The binder covered a largely hydrophobic surface of a bacterial short-chain dehydrogenase, formed by a methionine-rich helix, neighbouring helical segments and loops, with charged residues among them.

Target sequence: MEVNFFGVLNVTQAVLPQFRKQGSGHLIQVTSMGGVMVFPNLGGYHASKWAVEGLTESLVQEVSKFGIKVTLVEPGGYETDWAGASAVHAAPLPQYDFIRQDMMAMAERMPANFVGNPAATGPAILKLVDAPEPPLRLLLGVAPTLMIGDIYAKRLQTWKDWEHVTIAATGK

Starting nanobody (VHH): QVQLQESGGGLVQAGGSLRLSCAASGNIDNIFFMGWYRQAPGKEREFVAGIFRLGTIYADSVKGRFTISRDNAKNTVYLQMNSLKPEDTAVYYCAAMDYDRFRGYWGQGTQVTVSS

This is the structural model for those sequences.
């Protein structure tokens, strides 16, 4: 099953000239939920994932006129996201050791389908590839689905709550 | 700090019902998850049910019998436990997760005892 659903991942610059000549193509970039939200002690990981999200979204504005589709696939709850980010940071900051123990203990006891299984990604990618109008962003898994909505609702509410200060900063 | 206060435990006959409550107070602005875990004597603490803004999760052993709900105005989570069985006997702990502080919080626990 080597359908070209990952064929353009991580090789964006190499394929864009050909996609422009064709007037078609689907650029699929695999990032993570860590590219749209953050955890403590993972600043370098998140900075790189957020950079890919921003660069890719800017790219879609540049290439859509050539008939090129772009999707950020954002898996979450997979062990590689949790363990990989922790492994990149060889020593967590000591002031967070207590907090991480409690949260990790709770998460470990949740049902297995909350953490996610990378093998379940294939069917979702097939639906994405077959979609006539694919989304710019596709979350994968229960964990990001349940967390992202709350996090972004609070972010929007914060901007709303401080709107009068924001507008006053226009000056006169 | 978040403080969790459980109530509603007690003794009930098999087949009966109980409703547990957990009120959250303190710095609760970034609580994104609240739920229930339980611990029977000599066993590890296990997940029972949890609620996020957009959905709920249940352990297989309680699906169809237990219902979790939340009153956002009171920052209180409820666990309606129906068709109780002796194997549901445990200390039930309220739990919460804070995204911004990346912290988990436990309540003190409330005893549920189901007699045969």
């Amino acid at each position: 099953m080597e359908v070209n659903f990952f064929g353009v991942l991580n090789v964006t610059q190499a394929v864009l000239p050909q996609f422009r000549k064709q007037g078609s193509g689907h650029l699929i970039q695999v990032t993570s939920m860590g590219g749209v939200m953050v955890f403590p002690n993972l600043g370098g990981y998140h900075a790189s994932k957020w950079a890919v999200e921003g660069l890719t979204e800017s790219l879609v504005q540049e290439v859509s006129k050539f008939g090129i589709k772009v999707t950020l696939v954002e898996p979450g709850g997979y062990e590689t996201d949790w363990a990989g980010a922790s492994a990149v940071h060889a020593a967590p900051l000591p002031q967070y050791d207590f907090i991480r123990q409690d949260m990790m203990a709770m998460a470990e006891r949740m049902p297995a389908n909350f953490v996610g299984n990378p093998a379940a990604t294939g069917p979702a990618i097939l639906k994405l590839v077959d979609a006539p109008e694919p989304p710019l962003r596709l979350l994968l898994g229960v964990a990001p689905t349940l967390m992202i909505g709350d996090i972004y609702a609070k972010r929007l509410q914060t901007w709303k709550d401080w709107e009068h200060v924001t507008i006053a900063a226009t000056g006169k | 700090q978040v403080q969790l206060q459980e109530s509603g435990g007690g003794l009930v006959q098999a087949g009966g019902s109980l409703r547990l409550s957990c009120a959250a107070s303190g710095n609760i602005d970034n609580i994104f998850f609240m739920g229930w875990y339980r611990q029977a004597p000599g066993k590890e603490r296990e997940f029972v049910a949890g609620i996020f803004r957009l959905g709920t999760i249940y352990a297989d052993s309680v699906k169809g019998r237990f219902t979790i709900s939340r009153d956002n105005a009171k920052n209180t989570v409820y666990l309606q436990m129906n068709s109780l069985k002796p194997e549901d006997t445990a200390v039930y702990y309220c739990a919460a997760m804070d995204y911004d502080r990346f912290r988990g919080y436990w309540g003190q626990g409330t005893q549920v005892t189901v007699s045969s």

Numbering is sequential along each chain and follows no antibody scheme. All structures and shifts in binding were computed, and none was confirmed by measurement. Each step made changes to the current lead, the best binder up to that point.

## Step 1: G104R and Y105W

In the binder's CDR3, Gly104 grazed target Asp102, Met103 and Met106, while Tyr105 brushed that same Met106. The G104R/Y105W variant was predicted to bind far worse and was discarded. It could not be placed reliably on the target. Arginine may have been too bulky so close to the helix, although the two changes were not separated.

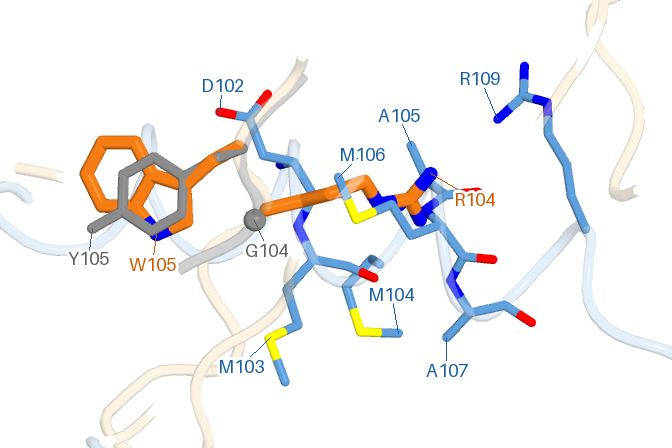
G104R and Y105W laid onto the earlier pose near target Asp102, Met103 and Met106, with old side chains gray, new ones orange and target residues blue. Throughout, dashed lines are the polar contacts of just the one model drawn; a bond that most other predictions lack is treated as absent in the text.

## Step 2: F33Q and F102Y

Binder Phe33 rested on target Met110, and binder Phe102 lay against target Phe39, Pro40, Trp82 and Met103. With F33Q and F102Y, the modelled grip was far weaker, so the starting design stayed. No dependable pose emerged. Both changes added polarity at hydrophobic contacts, and losing the ring beside target Met110 was plausibly the harsher.

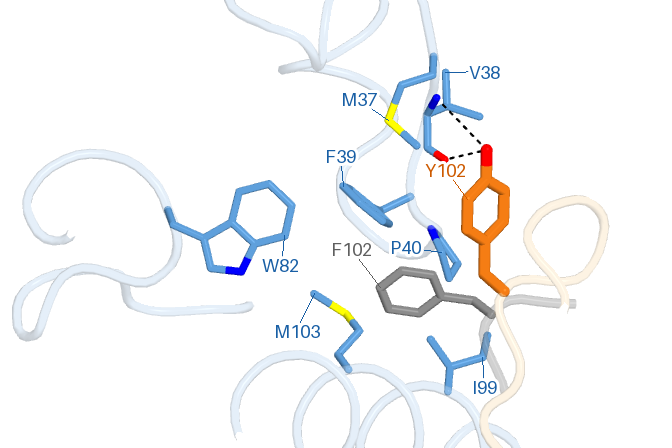
F102Y beside target Phe39, Pro40, Trp82 and Met103.

## Step 3: D29R and R103M

The backbone of binder Asp29, in CDR1, hydrogen-bonded to target Lys154, and binder Arg103 leaned on target Ile99. For D29R with R103M, predicted binding improved, and the variant became the current lead.

Arg29 made no lasting target contact, while the binder's new Met103 still met target Ile99. Elsewhere, binder Arg53 reached target Ala153, and hydrogen bonds formed from the binder's Tyr58 backbone to target Asn113 and from its Trp106 to target Asp102. Methionine probably suited a nonpolar neighbour better than arginine had, but either change could have contributed.

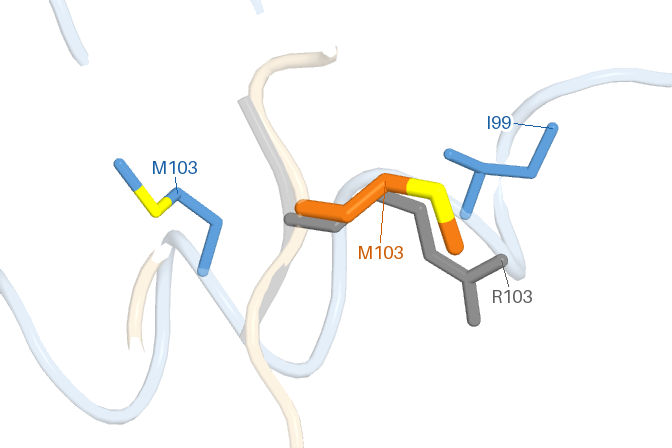
R103M next to target Ile99 and Met103.

## Step 4: F32L and Y99F

Binder Phe32 touched target Met147 and Asp150. Binder Tyr99 lay against target Val38 and Ile151 and hydrogen-bonded to the valine's backbone. Following F32L and Y99F, the complex was predicted to be about equally stable, and the lead was retained.

Leu32 kept the contact with target Asp150. Phe99, lacking the hydroxyl, lost the hydrogen bond and settled against target Phe39, Met103 and Met147. New hydrophobic packing may have offset the loss.

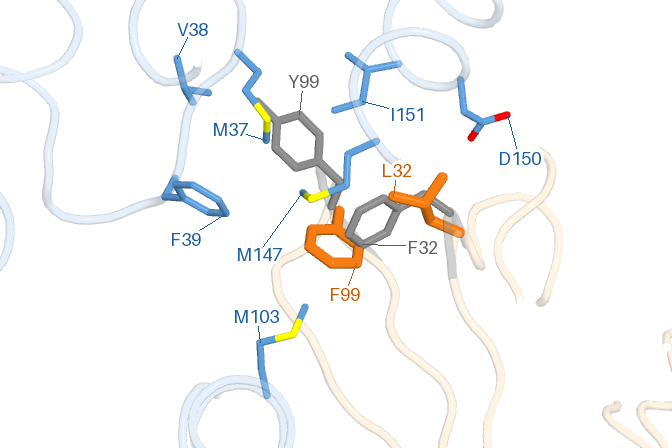
Y99F and F32L among target Val38, Phe39, Met147 and Asp150.

## Step 5: G55Q and Y99F

Binder Gly55, in CDR2, skimmed target Leu146, while Tyr99 engaged target Val38 and Ile151. Once G55Q and Y99F were introduced, the computed interaction weakened, and neither was kept.

Gln55 reached target Val142 and Leu146, and Phe99 met target Met103 and Met147. The binder's backbone bond to target Asn113 disappeared, and its Met103 moved from target Ile99 to Phe98. Since Y99F had been tolerated alongside F32L, the glutamine may have displaced CDR2.

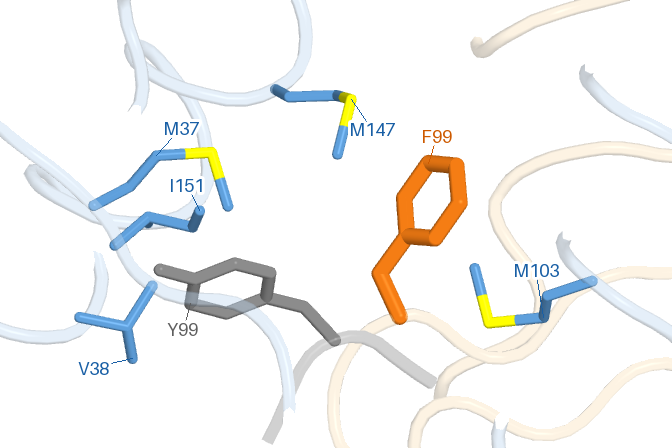
Y99F with target Val38, Met103, Met147 and Ile151.

## Step 6: L54V, I57T and Y99F

Binder Leu54 contacted target Gly149, Ile57 covered target Asn113 and Phe114, and Tyr99 still bonded to target Val38. Carrying L54V, I57T and Y99F, the modelled complex appeared far less stable than the current lead and was set aside.

Val54 shifted to target Leu146, and Phe99 lay among target Met37, Phe39, Met147 and Ile151. Thr57 only grazed target Pro111 and Asn113, and the neighbouring backbone bond to that asparagine was lost. Small, polar threonine was probably a poor cover for target Phe114, though its effect was not isolated.

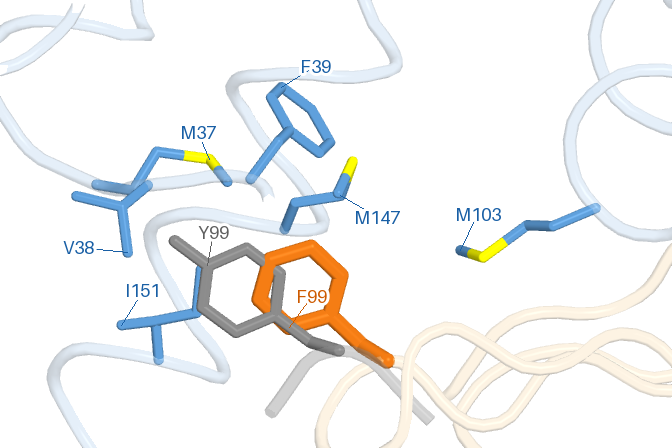
Y99F amid target Met37, Val38, Phe39, Met147 and Ile151.

## Step 7: Y58V and A96L

Binder Tyr58 bonded through its backbone to target Asn113, and Ala96 lightly touched target Met106. The Y58V/A96L variant was predicted to bind better and became the current lead.

Both new residues kept the old contacts. Elsewhere, binder Asp60 gained a hydrogen bond to target Asn113, Leu54 reached target Asp150, and Phe32 exchanged target Asp150 for Ile151. Binder Arg53 and Met97 left target Ala153 and Met110, respectively. The benefit may therefore have come indirectly, from resettled loops.

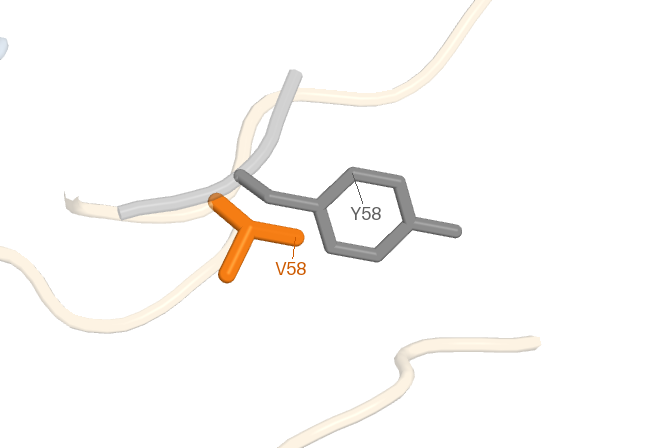
Y58V, with no target residue near enough to be drawn.

## Step 8: F102Y and G104T

Binder Phe102 sat against target Phe39, Pro40 and Met103, with Gly104 just reaching the methionine-rich helix. With F102Y and G104T, the binder was expected to grip less well, and the lead stood.

Tyr102 retained only target Pro40. Thr104 and binder Phe33 now pressed on target Met106, which binder Ala95 lost, and binder Asn30 stopped packing against target Lys154. A branched side chain in place of glycine may have disturbed the seating of CDR3.

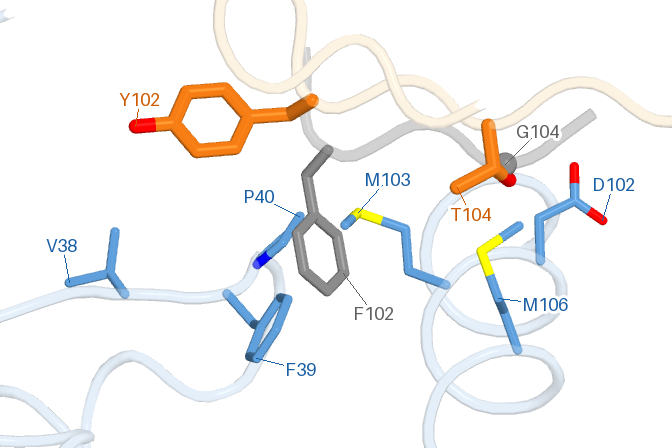
F102Y and G104T near target Phe39, Pro40, Met103 and Met106.

## Step 9: V58T, F102Y and Y105W

Binder Val58 held the backbone bond to target Asn113, Phe102 contacted target Phe39, Pro40 and Met103, and Tyr105 brushed target Met106. For V58T, F102Y and Y105W together, the binding prediction improved, and all three were carried forward.

Thr58 and Trp105 behaved like their predecessors, while Tyr102 lay against target Pro40, Arg100 and Met103. Its hydroxyl may have suited the polar surroundings of the arginine, but no single change could be credited. The presence of Y105W and F102Y here suggested that their partners accounted for the losses in steps 1, 2 and 8.

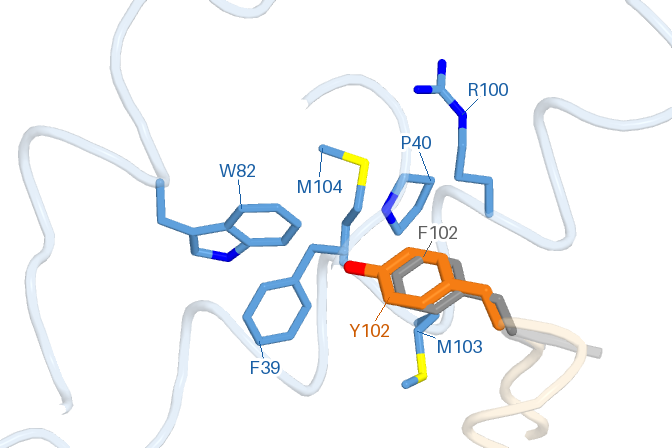
F102Y beside target Phe39, Pro40, Arg100 and Met103.

## Step 10: T58G and D100G

Binder Thr58 bonded to target Asn113, and binder Asp100 formed a salt bridge with target Lys154. Following T58G and D100G, the computed complex was far less stable, and the pair was dropped.

Gly58 preserved the backbone bond, but Gly100 had no persistent target contact. Loss of the charge pair was the likeliest cause, perhaps compounded by the flexibility of the glycines.

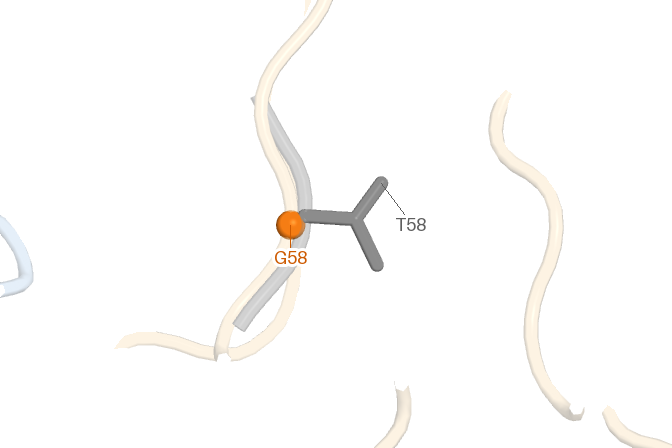
T58G, with no target residue within drawing range.

## Step 11: F52I and G55A

Binder Phe52 spanned target Phe114 and Leu146, and Gly55 skimmed the same leucine. Once F52I and G55A were introduced, the predicted interaction weakened greatly, leaving the lead unchanged.

Ile52 touched target Phe114, Ala143 and Leu146, and Ala55 grazed target Val142 and Leu146. However, binder Leu54 lost target Leu146 and Gly149, and binder Phe32 lost target Ile151. Replacing a flat ring with a branched chain, or restricting the glycine's backbone, may have reshaped CDR2.

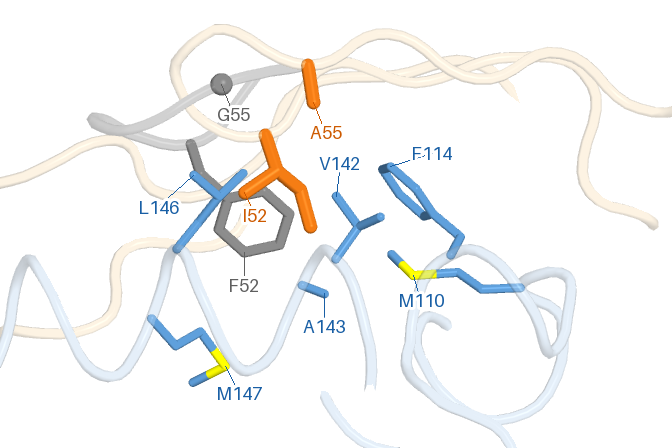
F52I and G55A facing target Phe114, Val142, Ala143 and Leu146.

## Step 12: F32W and F52G

Binder Phe32 rested on target Met147 and Ile151, and Phe52 on target Phe114 and Leu146. Carrying F32W and F52G, the modelled complex appeared less stable than the current lead and was not pursued.

Trp32 extended its reach to target Met37, Phe39 and Met103, whereas Gly52 scarcely met target Leu146 and Asp150. Binder Ile57 also left target Phe114. The larger ring may have partly compensated for uncovering that phenylalanine.

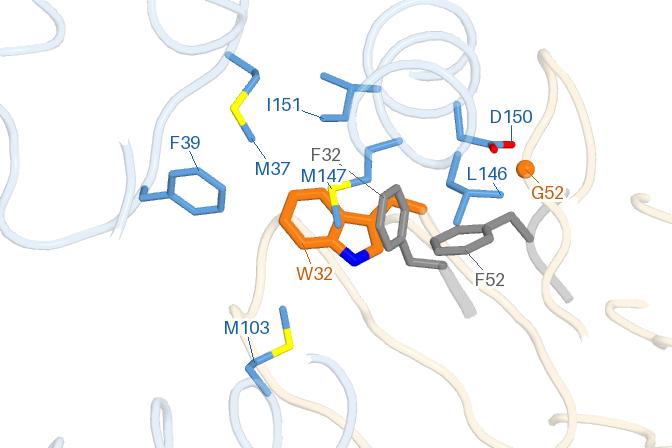
F32W and F52G with target Met37, Phe39, Leu146 and Met147.

## Step 13: F32P, F52P and M97L

Binder Phe32 and Phe52 covered the same target patches as before, and binder Met97 lay against target Met103 and Met106. The F32P/F52P/M97L variant was predicted to bind far worse and was rejected. Its position on the target was uncertain. The prolines removed aromatic surface and probably strained both loops, which obscured any effect of leucine.

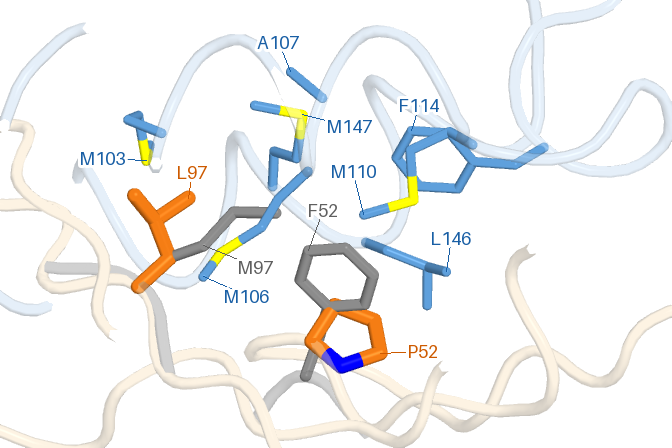
M97L and F52P laid onto the earlier pose near target Met103, Met106, Phe114 and Leu146.

## Step 14: F52V and G55F

Binder Phe52 and Gly55 both bordered target Leu146, with the ring also meeting target Phe114. With F52V and G55F, the expected grip was far poorer, and the lead remained. No trustworthy arrangement was found. Valine may have underfilled the ring's space, while phenylalanine may have crowded the turn.

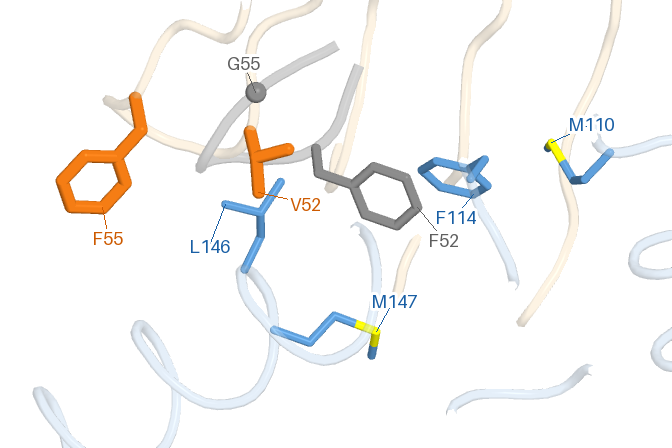
F52V and G55F near target Met110, Phe114 and Leu146.

## Step 15: N30S, R53L and Y99Q

Binder Asn30 grazed target Lys154, and Arg53 formed a salt bridge with target Asp150. Binder Tyr99 touched target Met37 and Ile151 and bonded to the target's Val38 backbone. For N30S, R53L and Y99Q, predicted binding fell sharply, and none was retained.

The variant had no well-defined pose. Leucine could not form the salt bridge and glutamine lacked the ring, so either loss could have mattered.

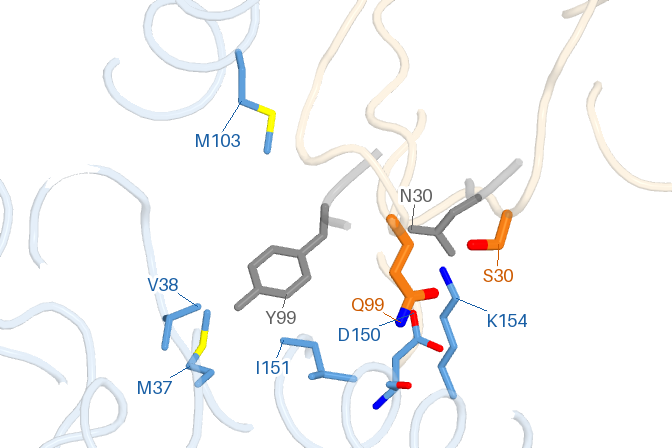
Y99Q and N30S laid onto the earlier pose beside target Met37, Val38, Ile151 and Lys154.

## Step 16: F32Y and G104L

Binder Phe32 contacted target Met147 and Ile151, and Gly104 skimmed target Asp102, Met103 and Met106. Following F32Y and G104L, the complex was computed to be far less stable and was discarded. New contacts could not be assigned reliably. Crowding at binder position 104 would agree with steps 1 and 8, although burying a hydroxyl could also have been costly.

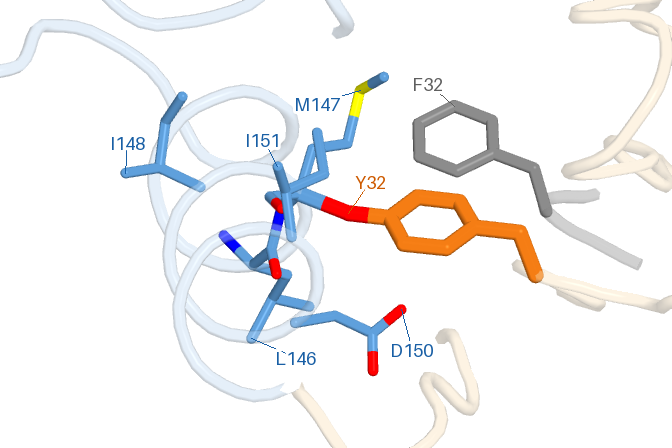
F32Y next to target Met147, Asp150 and Ile151.

## Step 17: I57D and Y102H

Binder Ile57 covered target Asn113 and Phe114, and binder Tyr102 met target Pro40, Arg100 and Met103. Once I57D and Y102H were introduced, the modelled interaction weakened severely, and the lead was kept. The binding geometry was unresolved. A carboxylate probably suited target Phe114 poorly, and histidine offered less hydrophobic surface than tyrosine.

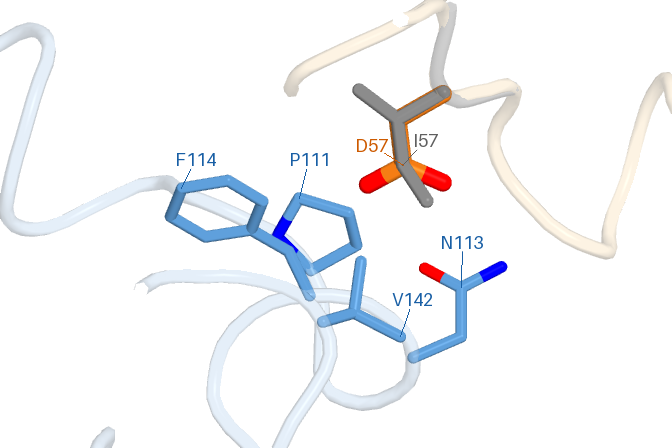
I57D laid onto the earlier pose by target Pro111, Asn113 and Phe114.

## Step 18: D98H and D100W

Binder Asp98 brushed target Met103, and binder Asp100 paired with target Lys154. Carrying D98H and D100W, the predicted complex appeared far less stable than the current lead and was not adopted. No reliable pose was available to explain this, but the salt bridge had again been removed, as in step 10.

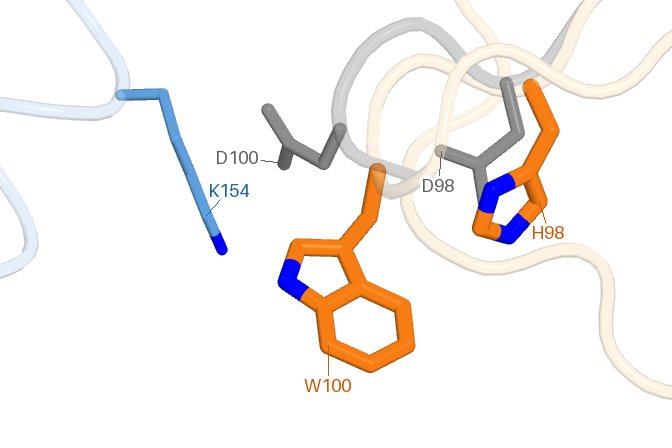
D100W and D98H with target Lys154.

## The resulting design

The best design came from step 9 and was predicted to bind far better than the start, from which it differed by D29R, Y58T, A96L, F102Y, R103M and Y105W.

Final sequence: QVQLQESGGGLVQAGGSLRLSCAASGNIRNIFFMGWYRQAPGKEREFVAGIFRLGTITADSVKGRFTISRDNAKNTVYLQMNSLKPEDTAVYYCALMDYDRYMGWWGQGTQVTVSS

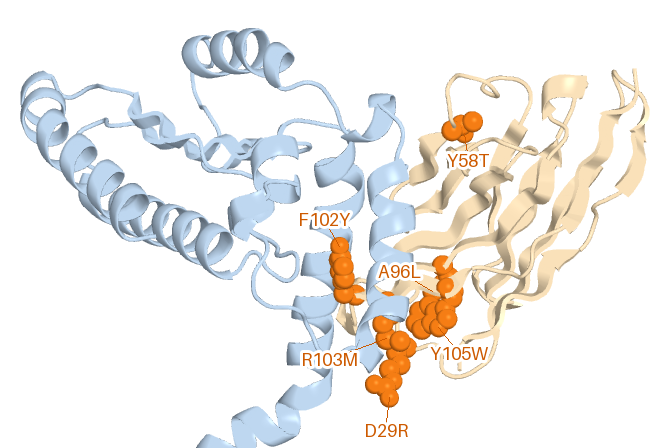
The whole final complex, with the target pale blue, the binder pale orange and side chains that differ from the start as orange spheres.

The predictions favored broad hydrophobic coverage. Binder Phe32 covered target Met147 and Ile151, binder Phe33 and Phe47 covered target Met110, and binder Phe52, Leu54 and Ile57 covered the patch around target Phe114 and Leu146. Binder Tyr37, Ala95, Met97 and Trp106 surrounded target Met106. In CDR3, the favored designs had aromatic rings at positions 99 and 102, ultimately both tyrosine, and methionine at 103 beside target Ile99.

Around this core, the predictions favored complementary charges, with binder Arg53 facing target Asp150 and binder Asp100 facing target Lys154. Target Asn113 was held by binder Asp60 and the backbone of position 58, where valine and threonine both served.

Because changes always came in groups, the cautions about single binder positions remained inferences. The predictions favored keeping glycine at 55 and 104, and avoiding polar replacements at 33 and 57, loss of the ring at 52, prolines in the contacting loops, and removal of either salt bridge.